Mutating a minibinder against a DUF302 protein

The target was a DUF302 domain-containing protein from Parachlamydiales. Its site combined a hydrophobic patch, built from helix, strand and loop residues, with a polar rim rich in lysines. All structures and binding effects described here were computed, not measured.

Target sequence: MNDSLIVYESPYSVLETTDRIKEVLKKKSIKLFTLIDHSVEAKDNGLDLNEEKLLIFGDPKVGTYLMQENPEIGLELPLKILIWGENGKTRIAHQNLNALKNRYNIVTHAKILENMSLGLPQLITHSLK

Starting minibinder, 63 residues: SMTLEEFLKEYFSISAQIEEAKKRQKEENEDEDGEFYLFMSHEALELYDRQAKLVKKYAEEQQ

Predicted starting complex, target first:
């Protein structure tokens, strides 16, 4: 289930929340690989979906150390943030990164996951100030 | 093979270098974004990797 997700509420629209997070990524020189706009994709196929955007971002050198230790963790990387509209409110979610240590038997590079697990919530809350 | 004393000396030497790398990262990025960093600096990352490999190799030699 999604007990491995960490969820936040944003006081801003989905669009503004997304732009705020992108701005923090830019200020921190974090590579944004892509944005997937799920609601645009739905609309292009004749379906309705409330605003929903997926940011895919990371640092390839960091990810490489993790995948060298266990290639299977590459299924979970790069990092992702999901932003969506729900009943007039904006939600943000990301994966619980610390849980990946045991799931993928990351021992040698556990500090990488621990650091990201602490930093990702801070990035989210900072973007909403 | 490495003695316990040699292992600990190298382990803590790398630890000291990691702390210096963290200090450099903080000093280079002192603004209102604060002290959080999603990603370790590449300097710190390489040091952590070296230290982690040291631990693994020493542990395997004690089997």

The binder reached the patch with the loop between its two helices. Its Leu38 lay against target Ile30, Phe57, Leu79, Met116, Gly119 and Leu120, with binder Phe39 alongside, and the loop backbone hydrogen-bonded to target Asn115. From helix 2, Leu45 met target Lys61, Val62, Tyr65 and Ile112. Each step mutated the best design so far, the incumbent, and only predicted improvements were carried forward.

Step 1, F39A/Y48M, was predicted to impair binding. In the loop, Phe39 had contacted target Ile30, Gly58, Asp59, Val62, Leu79 and Met116, while Tyr48 on helix 2 had leaned on target Lys111. The variant could not be placed reliably, and this step alone could not separate the two mutations.

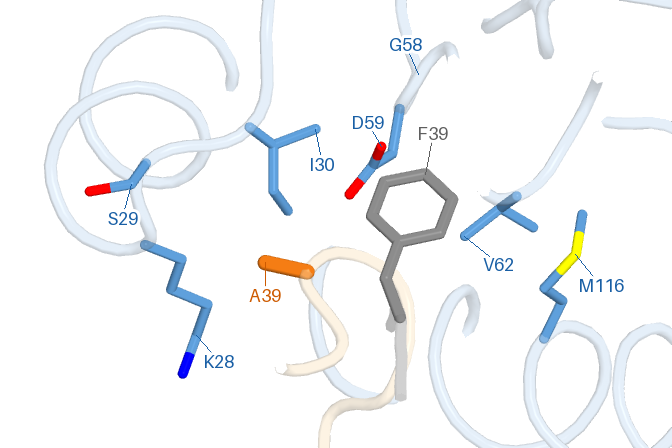
F39A near target Ile30, Val62 and Met116, with the old side chain gray, the new one orange and target residues blue. These views use one predicted model apiece and draw its polar contacts as dashes; the text counts only contacts that most of the models share.

Step 2, K22M/H42D, left computed binding about the same. On helix 2, Asp42 traded the histidine's hydrogen bond to target Asp59 for a salt bridge to target Lys61, but binder Glu46 lost its own bridge to that lysine, so the changes may have cancelled. Met22, on helix 1, only grazed target Asn115.

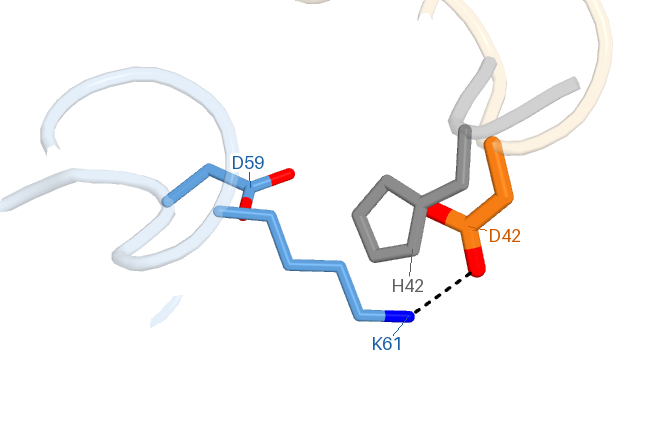
H42D beside target Asp59 and Lys61.

In step 3, L38I made little predicted difference. The branched isomer gave up target Ile30, Phe57 and Leu79, kept Met116, Gly119 and Leu120, and added Leu123. The patch apparently accepted either shape.

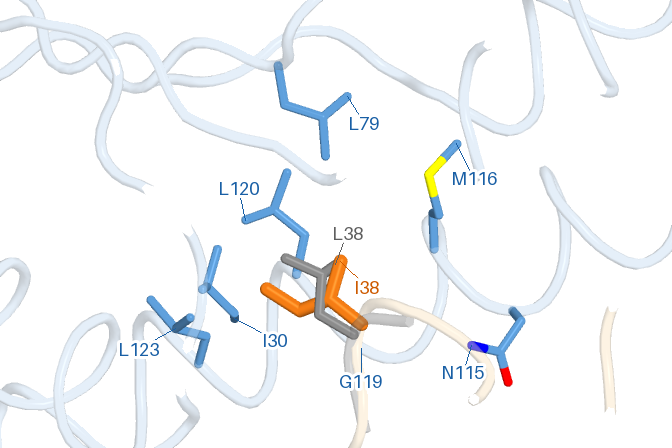
L38I among target Ile30, Leu79, Met116, Leu120 and Leu123.

Computed binding held steady with N29E/D33Q in step 4. Glu29 on helix 1 turned a faint contact with target Lys28 into a salt bridge, and loop residue 33 stayed against target His126. Exposed charge pairs often gain little because water competes for them, which may have applied here.

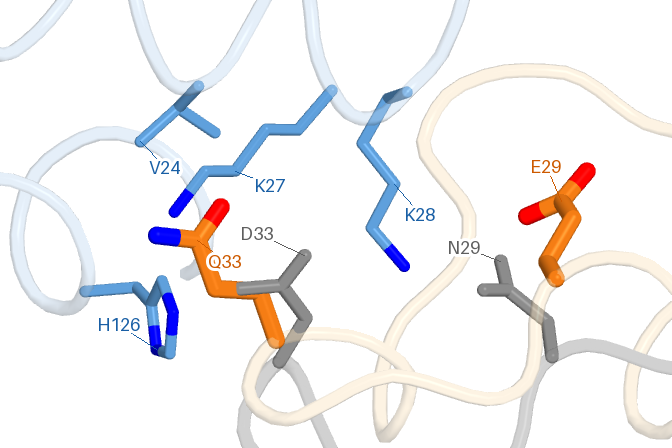
N29E/D33Q with target Lys27, Lys28 and His126.

Step 5, K56T, was also predicted to be neutral. Lys56 on helix 2 had only brushed target Thr108, and the shorter threonine made no lasting contact, so there was probably little to lose.

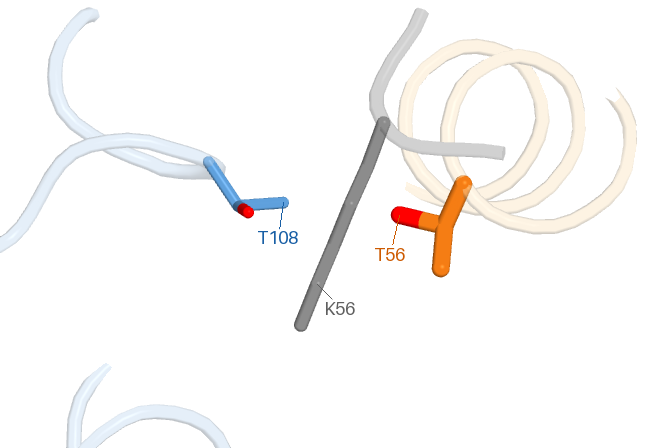
K56T near target Thr108.

Y48M alone, in step 6, hardly moved computed binding. Methionine rested on target Lys111 as tyrosine had. That pointed to F39A, alone or in combination, as the liability in step 1, at least in the starting design.

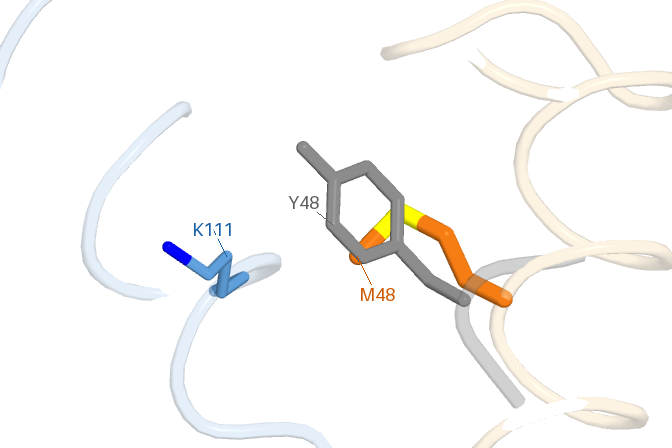
Y48M beside target Lys111.

With Y37P/A52G in step 7, computed binding went up, and the pair entered the incumbent. Pro37 kept the backbone hydrogen bond to target Asn115, while neighbouring Phe36 left target Lys28, Leu123 and His126 for Leu118. On helix 2, Gly52 lost most of alanine's contact with target Thr108. Proline restricts the backbone and may have steadied the loop, though neither mutation was tested alone.

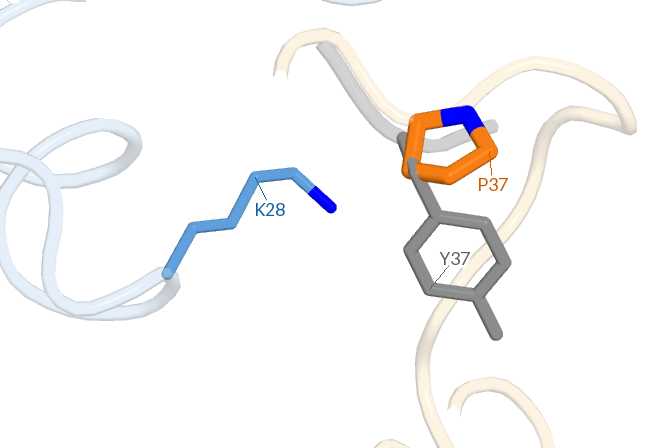
Y37P shown with target Lys28.

Step 8, D31V/E46D, brought no clear predicted change. Glu46 on helix 2 had been skimming target Tyr65, whereas Asp46 hydrogen-bonded to it and formed a salt bridge with target Lys61. In the loop, Val31 lost a slight touch on target Lys27, and Asp33 lost a hydrogen bond to target His126, perhaps offsetting the gains.

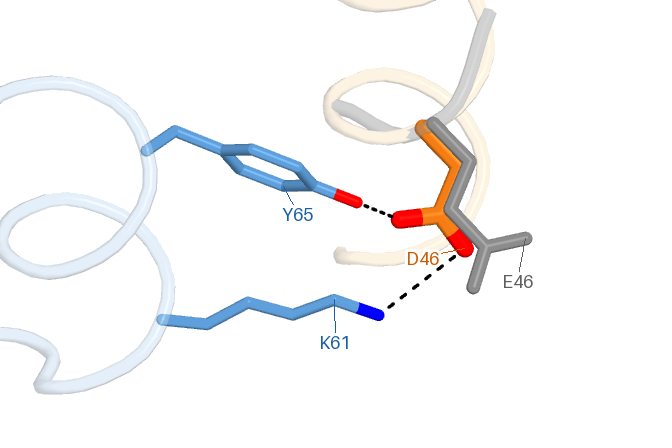
E46D with target Lys61 and Tyr65.

Q51D, in step 9, sent computed binding sharply down. Gln51 had no stable target contact and the variant had no dependable pose, so contacts did not explain the drop. Aspartate is a poor helix former and might have unsettled helix 2.

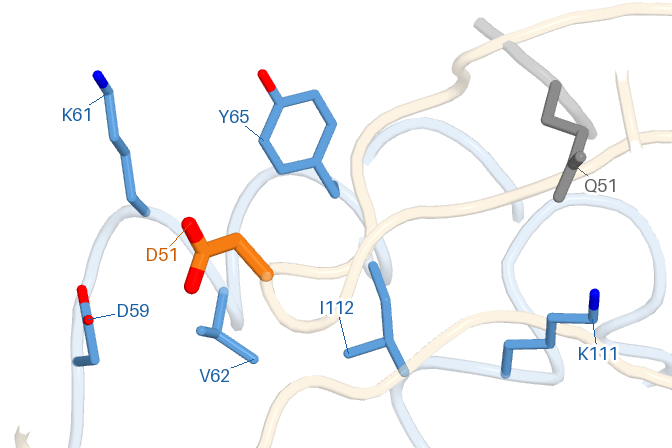
Q51D laid onto the earlier design's pose, with target Lys61, Tyr65, Lys111 and Ile112.

Step 10, M40D, left the prediction roughly level. The loop methionine had lain against target Ile112 and Asn115, and aspartate hydrogen-bonded to Asn115 instead, while binder Pro37 lost its backbone bond to that residue. The position seemed to tolerate either chemistry.

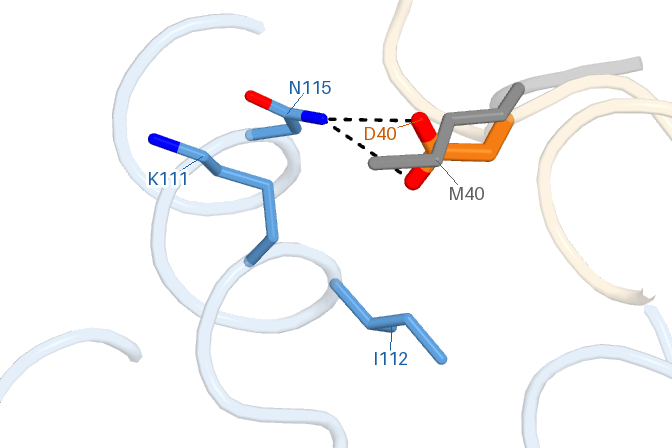
M40D near target Lys111, Ile112 and Asn115.

In step 11, F39L/Y48N was predicted to impair binding. Leu39 kept target Ile30, Asp59 and Val62 but no longer reached Gly58, Leu79 or Met116. Asn48 exchanged packing against target Lys111 for hydrogen bonds to His109 and the Thr108 backbone. Binder Pro37 also lost its bond to target Asn115. Either mutation could have been responsible.

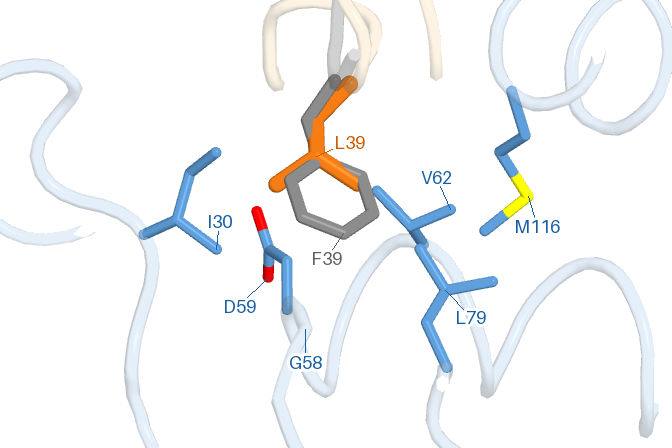
F39L among target Ile30, Val62, Leu79 and Met116.

Computed binding was essentially unchanged by E35Q in step 12. This loop position gave up a backbone hydrogen bond to target Gln122 and settled against His126, suggesting that its charge mattered little.

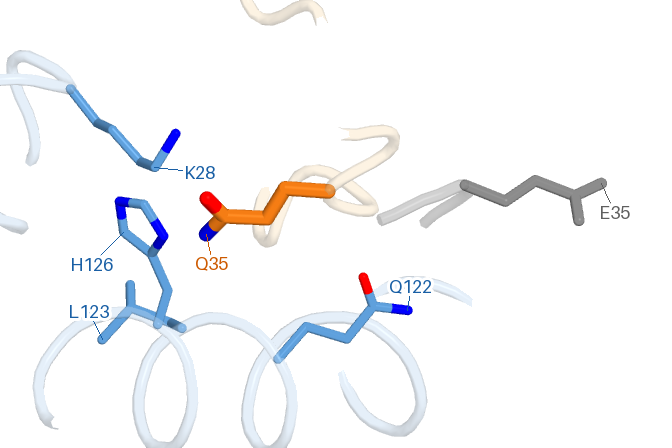
E35Q with target Gln122 and His126, the old binder laid onto the new pose.

Step 13, E32Q/L38N, came out about even in predicted binding, although the pose shifted. Loop residue 32 lost its salt bridge to target Lys28. Asn38 left the hydrophobic patch and hydrogen-bonded to that lysine's backbone, while binder Phe36 also engaged Lys28 and binder Glu35 paired with target Lys129. The new arrangement may have compensated for the lost leucine packing.

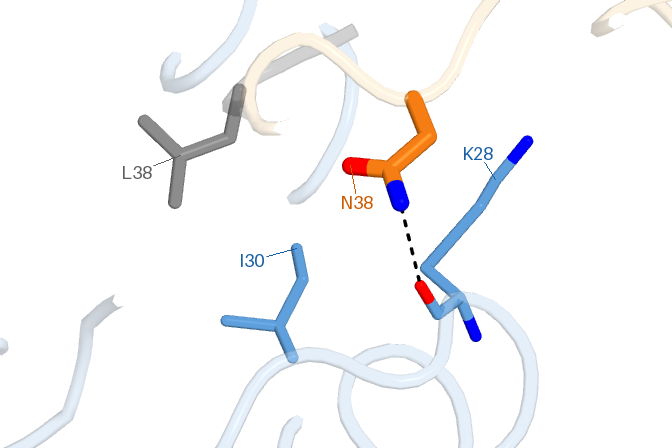
L38N near target Lys28 and Ile30, the old binder laid onto the new pose.

D33N/E46Y, in step 14, was predicted to impair binding severely. Asp33 had packed against and hydrogen-bonded to target His126, and Glu46 had made marginal contact with target Tyr65. No reliable pose emerged for the variant. Removing two acids facing a lysine-rich site, or adding a bulky ring, might have been costly, but the cause remained unresolved.

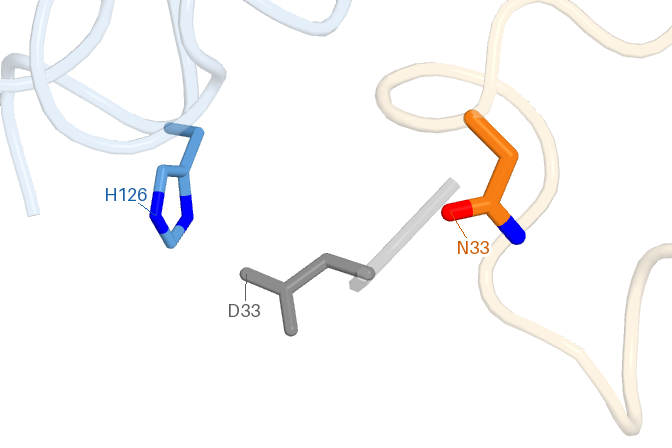
D33N laid onto the earlier design's pose, beside target His126.

Step 15, G34D/K56V, was predicted to improve binding and became the incumbent. In the loop, Gly34 had scarcely reached target Gln122, whereas Asp34 hydrogen-bonded to it and formed a salt bridge with target Lys28. Val56 packed against target Thr108, which lysine had only brushed. Both a well-placed acid and a small nonpolar contact were plausible contributors.

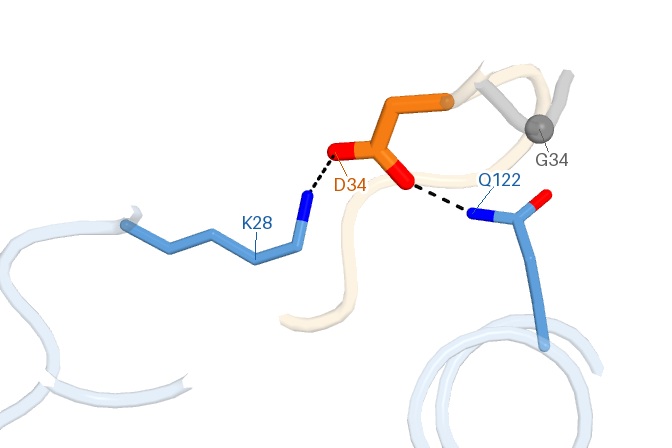
G34D with target Lys28 and Gln122.

In step 16, F39A on its own drove computed binding far up and was kept. Alanine retained only target Ile30 and Asp59 from the ring's contacts. Around it, binder Asp34 gained packing on target Lys28, binder Phe36 on target Asn115, and binder Leu38 on target Leu123. The smaller side chain may have let the loop seat better. Shrinking this residue had accompanied predicted losses in steps 1 and 11, so the benefit probably depended on context: this design carried Asp34 and Val56 and retained Tyr48.

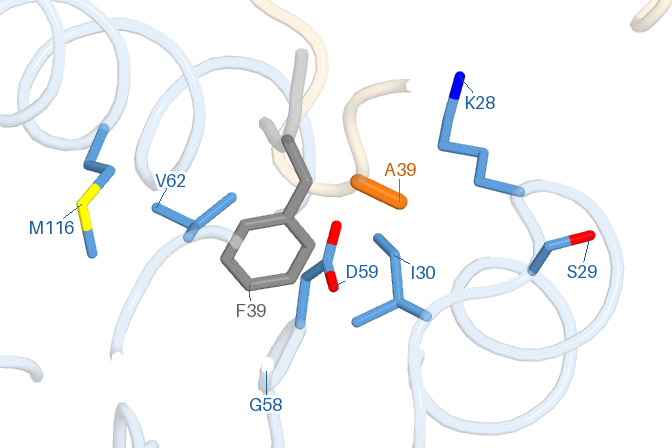
F39A with target Lys28, Ile30, Asp59 and Met116.

With P37K/D49E in step 17, computed binding fell steeply. Lys37 lay against target Asn115 and Leu118 but lacked proline's backbone hydrogen bond to Asn115. Binder Phe36 lost both those target residues, and binder Asp34 lost its bond to target Gln122. On helix 2, Glu49 preserved aspartate's contacts with target Tyr65 and His109, making a disturbed loop the likelier, though unproven, cause.

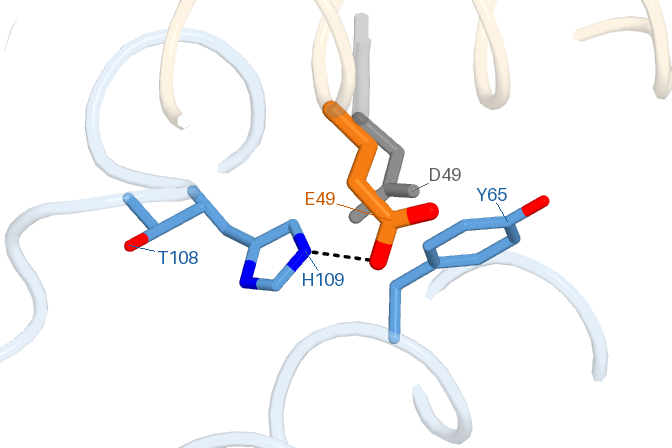
D49E near target Tyr65, Thr108 and His109.

The best design was the incumbent from step 16, carrying G34D/Y37P/F39A/A52G/K56V. Its predicted binding was far better than the starting design's, and its interface was modelled with confidence.

Final sequence: SMTLEEFLKEYFSISAQIEEAKKRQKEENEDEDDEFPLAMSHEALELYDRQGKLVVKYAEEQQ

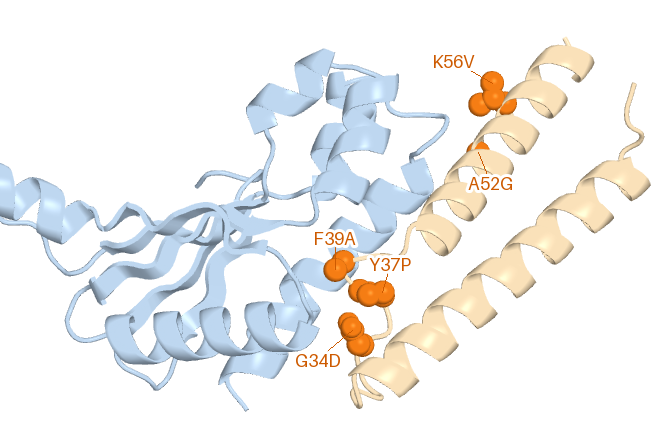
The final complex, with the target pale blue, the binder pale orange and side chains that differ from the start as orange spheres.

For this target, the predictions favored a binder loop that fitted the hydrophobic patch as a unit. That meant an acid at 34 for target Lys28 and Gln122, phenylalanine at 36 against Leu118, proline at 37 with its backbone bonded to Asn115, and leucine at 38 in the patch, although isoleucine was tolerated earlier, as was asparagine in a shifted pose. Alanine at 39 was favored only with the rest of this design in place.

On helix 2, the favored design set Leu45 against target Val62, Tyr65 and Ile112, Tyr48 along target Lys111, Asp49 in a hydrogen bond with target His109, and Val56 on target Thr108. The predictions argued against aspartate at 51, against the pairs D33N/E46Y and P37K/D49E, and against shrinking Phe39 while also replacing Tyr48. They gave little reward for simply adding salt bridges around the rim.